# Design review: a nanobody against a HEPN domain protein

The target is a bacterial HEPN domain-containing protein.

Target sequence: MTPGEKQIDVIRFWWSKAQDSLNSAKREFEAGAFSFAINRLYYAVFYGVSAALLERGLVFKKHSGVRATFQREFIKSQLLDVKWGKLYDQLFEDRQEGDYIALIEFEKEYNEKQIQNCNQFLENLLPLIKSLQKEQN

Starting nanobody, numbered sequentially along the chain: EVQLVESGGGLVQAGGSLRLSCAASGSTVSNNTTGWYRQAPGKQRVVVASIYSNGETNYSNSVKGRFTISRDNAKNTVYLQMNSLKPEDTAVYYCWLVVGNRAVYWGQGTQVTVSS

Backbone model:
């Protein structure tokens, strides 16, 4: 397996994790677990962006590195509209780790809007990830 | 199979208007997110406009207020109305369609050239 083939497999894996996280957020939302749902939405966009950055050969250990590079490579470059940078930042700020997830409350309406926004985020990001597209002549 | 065919490109003077069309077959525009990218010579494709399944639209900052994306579900066609064109808008314009966040389809592209 060539290095390029390994990279494509990892890109596909991260994209599948983005999809799984979005679906998990929808399930948590339907169960009334709004804080957990918001957490899952952050991971949906995080994994999606991680796939897009890996397409460019960029990998990071820290969430802040992924965020900063996404803003520079996709938002400041105008590959994506500024709205999507703002969404990522909002979810980055909203994310919660460990025992704090259940202590912060989010409104149902906000959660529902962010699920819609994250679905649209991934739809806008997918065309920028060549390894995830059907081959076209 | 899904196919997208762009048309409506051409040469236009700065300040002019063009309307691009993207006729889809093999999938529907009404239930899928569609949009337009453009690619100037030597540059990567950049998002221009999107229209989502729920009818909401989004635009890059460089085209807001000048371009309008719309669709005609009966004709299975997506449009990009481009007004107040600038030389910076010169590019090959591609329509795209996303199915289920898993598959992206592209058209062949249509050239737009804006002369000063």
């Amino acid at each position: 397996m060539t290095p390029g083939e390994k990279q494509i497999d990892v890109i596909r894996f991260w994209w599948s994790k983005a999809q799984d996280s979005l679906n998990s957020a929808k399930r948590e939302f339907e169960a009334g677990a709004f804080s957990f749902a918001i957490n899952r939405l952050y991971y949906a966009v995080f994994y999606g962006v991680s796939a897009a950055l890996l397409e460019r050969g960029l990998v990071f250990k820290k969430h802040s590195g992924v965020r900063a590079t996404f803003q520079r490579e996709f938002i400041k470059s105008q590959l994506l509209d500024v709205k999507w940078g703002k969404l990522y930042d909002q979810l980055f700020e909203d994310r919660q780790e460990g025992d704090y997830i259940a202590l912060i409350e989010f409104e149902k309406e906000y959660n529902e809007k962010q699920i819609q926004n994250c679905n649209q985020f991934l739809e806008n990001l997918l065309p920028l990830i060549k390894s995830l597209q059907k081959e076209q002549n | 199979e899904v196919q997208l065919v762009e048309s409506g490109g051409g040469l236009v003077q700065a300040g002019g208007s063009l309307r691009l069309s993207c006729a889809a077959s093999g999938s529907t525009v009404s239930n899928n997110t569609t949009g337009w990218y453009r690619q100037a010579p030597g540059k990567q494709r950049v998002v221009v406009a999107s229209i989502y399944s729920n009818g909401e639209t989004n635009y890059s900052n460089s085209v807001k207020g000048r371009f309008t994306i719309s669709r005609d579900n009966a004709k299975n066609t997506v449009y990009l109305q481009m007004n107040s064109l600038k030389p910076e808008d010169t590019a090959v314009y591609y329509c795209w369609l996303v199915v289920g966040n898993r598959a992206v389809y592209w058209g062949q592209g249509t050239q737009v050239t804006v002369s000063s």

Every structure and binding outcome described here comes from computational prediction, not from measurement.

## 1. N58M + V98Y

In the binder, N58 of CDR2 grazes target D81, K83 and W84, while V98 of CDR3 rests against target P127. With the starting nanobody as the parent sequence, N58M + V98Y sharply lowers predicted affinity. The variant has no reliable docked position. Both side chains grow, so crowding is plausible, but either could be responsible.

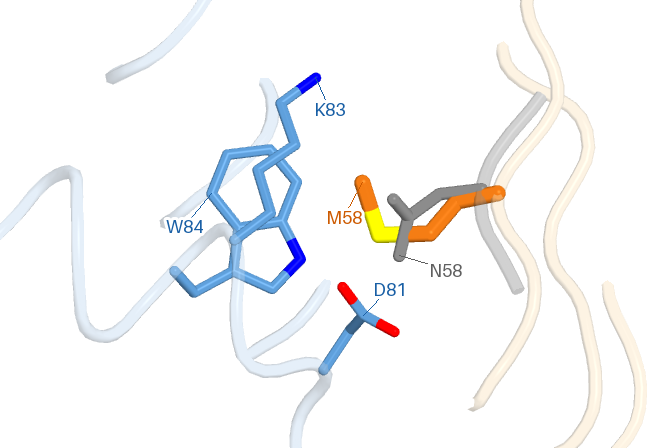
N58M beside target D81, K83 and W84, with the old side chain gray, the new one orange and target residues blue, as in all close-ups. In every panel, a dashed line is a polar contact in that particular model; the text follows the consensus of the predictions, so the two can differ.

## 2. E56N + V98I

Binder E56, in CDR2, hydrogen-bonds to target Q116 and Q120, and V98 meets target P127. This variant is predicted to bind much less strongly than the parent sequence. Its placement is uncertain. Asparagine gives up charge and reach, and even isoleucine's extra carbon may fit poorly beside the proline.

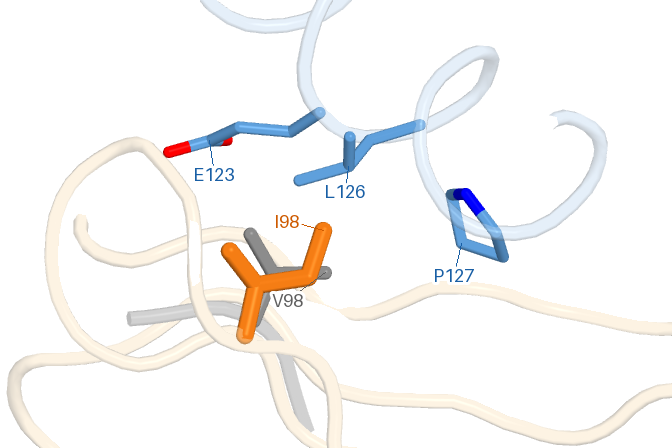
V98I laid onto the parent's pose, with target E123, L126 and P127.

## 3. T33H + N58S

Binder T33, in CDR1, lies against target E123 and hydrogen-bonds to it; N58 skims the patch around target D81. If T33H + N58S is made, binding is likely to be far poorer. No dependable complex emerges. An imidazole may not replace threonine's compact hydroxyl, and serine may be too short at 58.

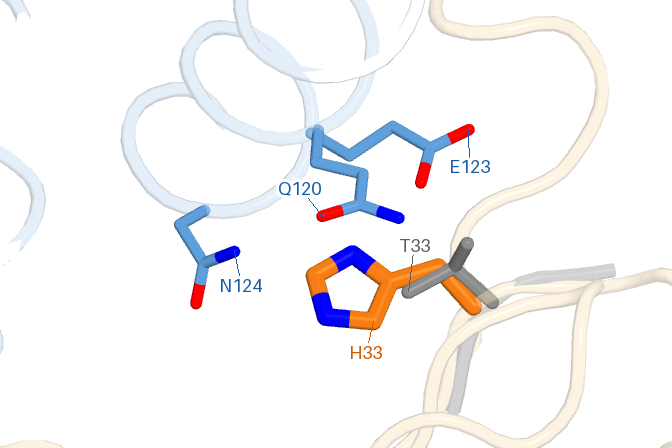
T33H with target Q120, E123 and N124.

## 4. N58W + R102S

Both binder residues make only glancing contact: N58 with target D81, K83 and W84, and CDR3's R102 with target Q19, L126 and L132. Under N58W + R102S, the modelled interaction is strongly disfavoured. The binding geometry is unresolved, and such light contacts do not explain the loss. The repeated setbacks involving N58 suggest that it matters more than it appears to.

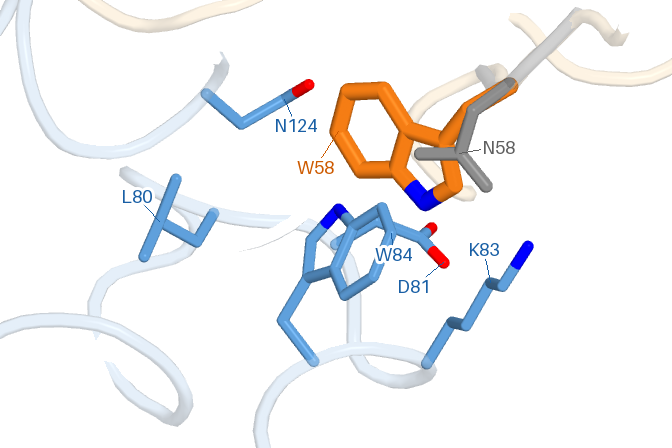
N58W laid onto the parent's pose, with target L80, D81, K83, W84 and N124.

## 5. Y52L + Y105T

Binder Y52, in CDR2, covers target Q120 and N124 and hydrogen-bonds to N124. Y105, in CDR3, leans on target K134. The predicted grip of the variant loosens greatly. It cannot be placed with confidence. Both aromatic faces are gone, and leucine has no hydroxyl to offer N124, which may contribute.

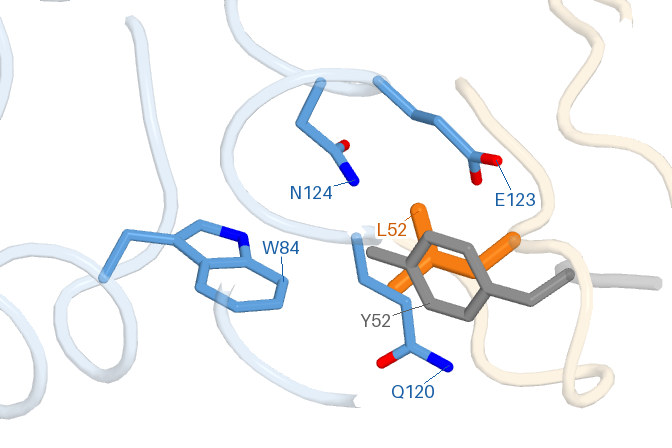
Y52L with target W84, Q120, E123 and N124.

## 6. S50L + N101G

Binder S50, in CDR2, hydrogen-bonds to target N124. N101, in CDR3, bonds to target N119 and the backbone of E123, and through its own backbone to target W15. The predictions class S50L + N101G as strongly affinity-reducing. No trustworthy pose results. Leucine may crowd a polar site, while glycine removes a side chain and could make the loop more flexible.

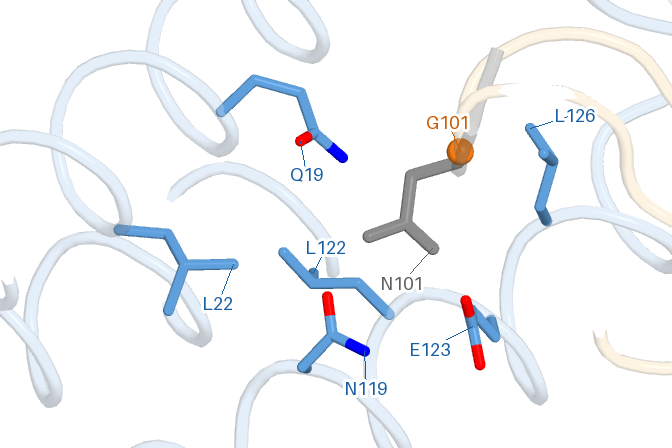
N101G with target Q19, L22, N119, L122, E123 and L126.

## 7. Y59F + A103D

Binder Y59, in CDR2, just brushes target D81, as CDR3's A103 does target L126. Against the parent sequence, Y59F + A103D greatly raises predicted affinity, and both substitutions are carried forward.

F59 and D103 remain peripheral, although D103 now approaches target K134, where its negative charge may help. The clearer changes lie in the binder's framework: Y37 hydrogen-bonds to the backbone of target L79, V46 contacts target Q78, and V47 forms a backbone-to-backbone bond with Q78. Binder K64 loses its salt bridge to target D81, and Y105 its contact with target K134. Better seating against the target loop may explain the gain, which cannot be assigned to either substitution alone.

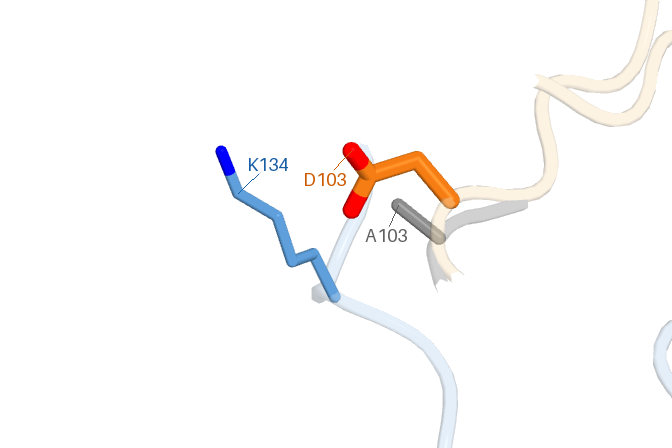
A103D with target K134.

## 8. E56S + N58Y

In the new parent sequence, binder E56 hydrogen-bonds to target Q120, and N58 both contacts and hydrogen-bonds to target D81. This variant is expected to bind far more weakly. Its docking is unreliable. Serine may fall short of the glutamine, and tyrosine may be too large to reproduce the bond to D81.

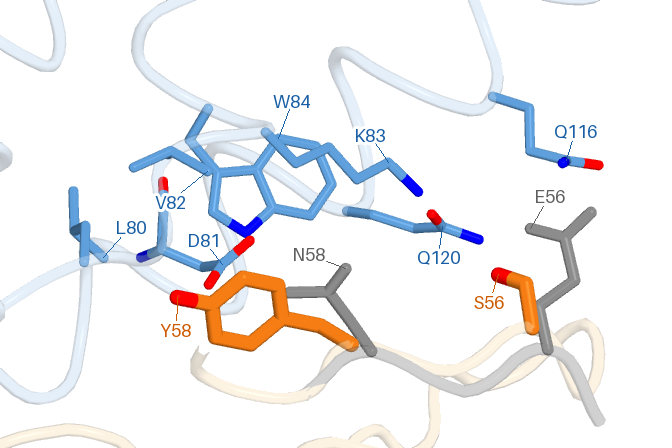
E56S + N58Y laid onto the parent's pose, with target L80, D81, V82, K83, W84, Q116 and Q120.

## 9. E56F + N101L

Binder E56 and N101 hydrogen-bond to target Q120 and N119, respectively. With E56F + N101L, binding is likely to be much poorer. The model settles on no convincing arrangement. Neither new side chain can hydrogen-bond, and phenylalanine seems ill suited to a glutamine-rich patch, but this pair does not separate their effects.

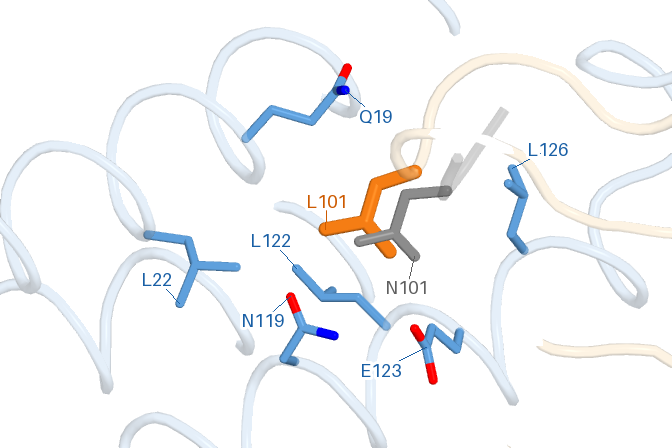
N101L with target Q19, L22, N119, L122, E123 and L126.

## 10. N54Q + E56N

Binder N54, in CDR2, sits at the fringe of target Q116 and Q120, and E56 bonds to Q120. Under N54Q + E56N, the predicted interaction is heavily disfavoured. The pose is again uncertain. Every neutral replacement of E56 has accompanied a large loss, hinting that its carboxylate matters.

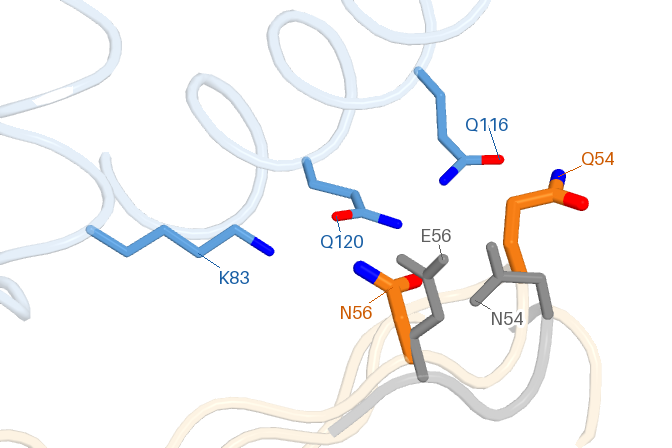
N54Q + E56N laid onto the parent's pose, with target K83, Q116 and Q120.

## 11. Y52H + V98Y

Binder Y52 now lies against target W84 as well as Q120 and N124, keeping its bond to N124. V98 still meets target P127. The variant's modelled grip loosens markedly. No well-defined complex forms. Histidine may lack tyrosine's reach and surface, and a ring at 98 may be too bulky.

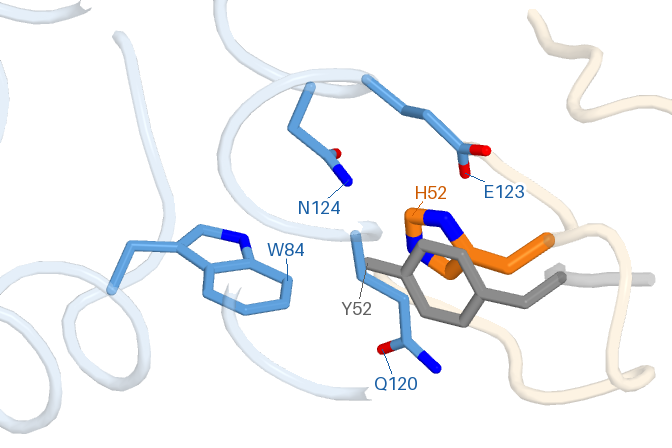
Y52H with target W84, Q120, E123 and N124.

## 12. E56D + V104S

Binder E56 bonds to target Q120, and CDR3's V104 nestles against target L126, P127 and Q133. E56D + V104S is predicted to be affinity-enhancing, and this variant becomes the parent sequence.

D56 keeps the charge on a shorter side chain and bonds to target Q116 instead. S104 retains the L126 and P127 contacts and adds a backbone-to-backbone bond with target K134. Elsewhere, binder Y37 gains contact with target L79, V98 with target L126, and the N101 backbone bonds to target Q19, while framework W106 loses its bond to target Q133. The smaller side chains may let the surfaces settle closer, though their contributions are not separable.

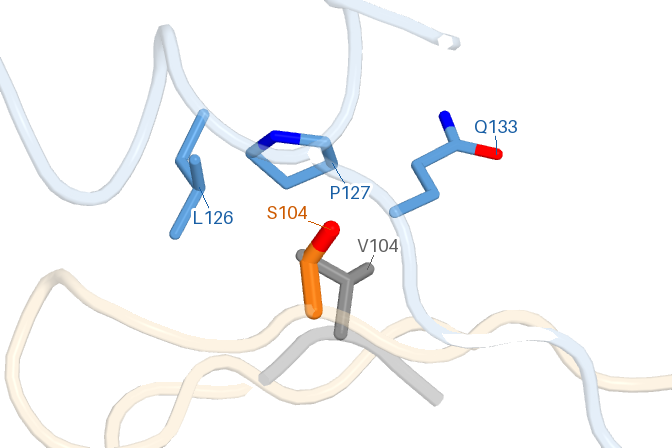
V104S with target L126, P127 and Q133.

## 13. V98H + S104Y

Binder V98 now fits against target E123, L126 and P127. S104 shares the L126 and P127 surface and pairs its backbone with target K134. Relative to the parent sequence, V98H + S104Y steeply lowers computed affinity. No credible placement is found. Rings probably overfill a patch that has suited small side chains.

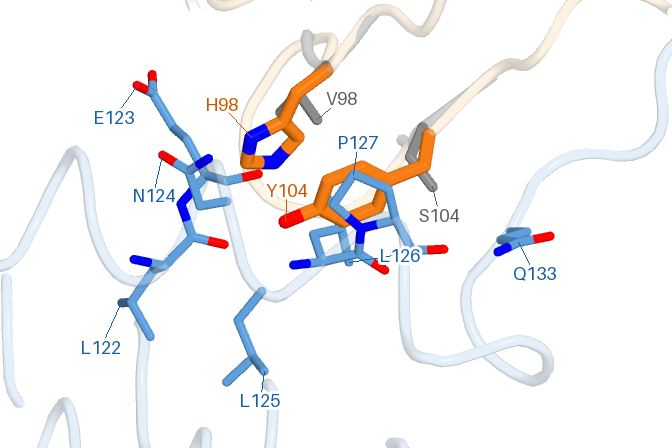
V98H + S104Y laid onto the parent's pose, with target L122, E123, N124, L125, L126, P127 and Q133.

## 14. W96T + Y105G

Binder W96, in CDR3, lies across target N124 and P127, and Y105 contacts target K134 and Q136 in this parent. The variant is predicted to bind far less strongly. It adopts a different pose, in which neither T96 nor G105 holds a consistent contact. Removing so much aromatic surface may leave CDR3 without its anchorage.

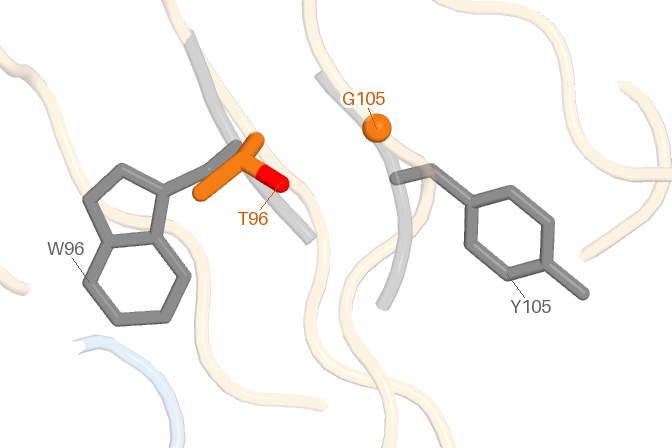
W96T + Y105G with the parent laid onto the variant's pose; no target residue is near enough to be drawn.

## 15. T33G + N58Y

Binder T33 contacts and hydrogen-bonds to target E123, and N58 bonds to target D81. If both are replaced, binding is expected to be far poorer. The binder shifts, and neither new residue engages the target steadily. Binder Y37 also loses its hold on target L79, and V46 on target Q78, suggesting that these polar contacts help position the framework too.

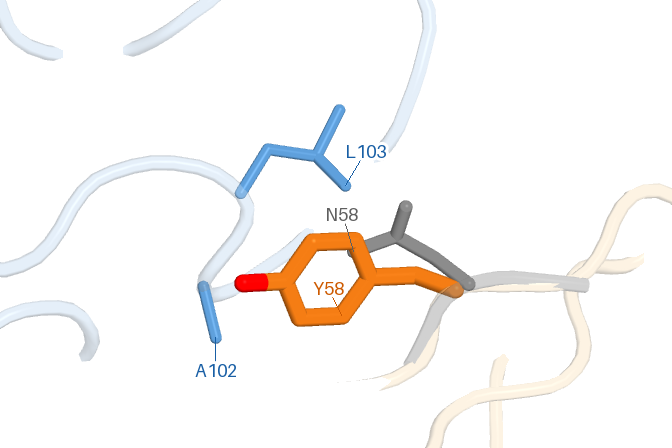
N58Y with the parent laid onto the variant's pose, showing target A102 and L103.

## 16. V98F + N101E

Binder V98 touches target E123, L126 and P127. N101 bonds to target N119 and the E123 backbone, and its own backbone bonds to target W15 and Q19. Under V98F + N101E, the modelled interaction is strongly disfavoured. The docking remains doubtful. Phenylalanine again enlarges position 98, and glutamate may be repelled by target E123.

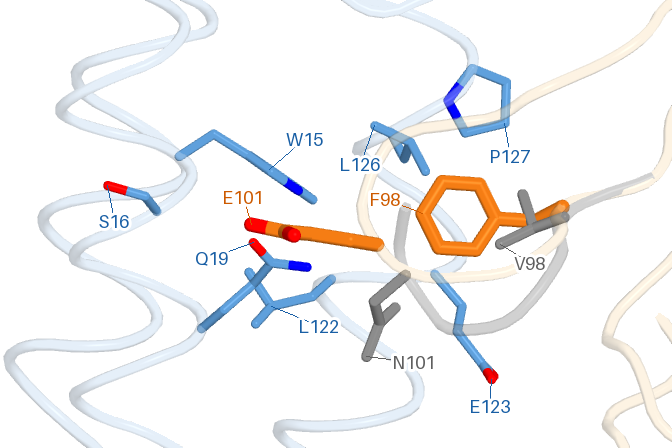
V98F + N101E laid onto the parent's pose, with target W15, S16, Q19, L122, E123, L126 and P127.

## 17. F59Y + N101L

Binder F59, which returns here to tyrosine, only grazes target D81. N101 has its hydrogen bonds to target W15, Q19, N119 and E123. The variant's predicted grip tightens, and both substitutions are kept.

Y59 remains marginal. L101 preserves the backbone bond to target W15 and exchanges the other bonds for packing against target Q19, L122 and E123. That nonpolar contact is a plausible source of the gain, though N101L is not tested alone. Its poor showing in variant 9 may therefore reflect E56F or the different parent sequence.

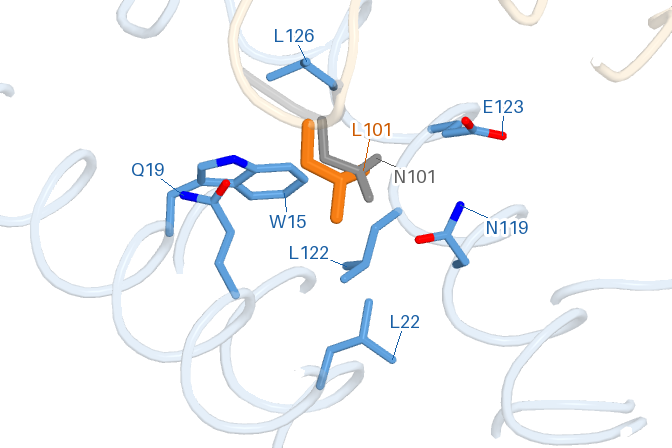
N101L with target W15, Q19, L22, N119, L122, E123 and L126.

## What the predictions favour for this target

The best design is variant 17, which differs from the start by E56D + N101L + A103D + V104S. It is predicted to bind far better, with a confidently modelled interface.

Final sequence: EVQLVESGGGLVQAGGSLRLSCAASGSTVSNNTTGWYRQAPGKQRVVVASIYSNGDTNYSNSVKGRFTISRDNAKNTVYLQMNSLKPEDTAVYYCWLVVGLRDSYWGQGTQVTVSS

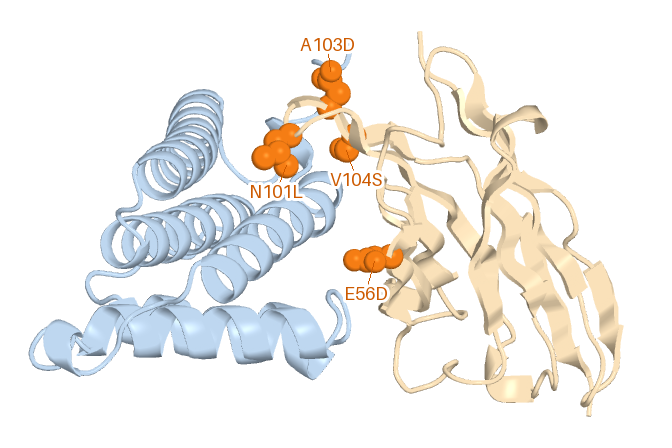
The final complex, with the target pale blue, the binder pale orange and side chains that differ from the start as orange spheres.

The predictions favour polar partners along the target helix from Q116 to N124. Binder N54 and an acidic residue at 56 meet target Q116, T33 meets target E123, and the hydroxyls of S50 and Y52 meet target N124.

Around target L122, L126 and P127, they favour closely fitted packing: tryptophans at binder 96 and 106, valine at 98, leucine at 101 and a small residue at 104. Aspartate at 103, near target K134, accompanies the largest gain.

The target loop from Q78 to D81 is held by framework Y37, V46 and V47, partly through backbone bonds, with N58 bonding to target D81. Binder position 59 accepts tyrosine or phenylalanine.

The changes to avoid are enlarging binder V98, replacing T33, S50 or N58, neutralising position 56, placing glycine or glutamate at 101, and giving up Y52, W96 or Y105. Each accompanies a large predicted loss, but always alongside a second substitution, so no single one is proven to be the cause.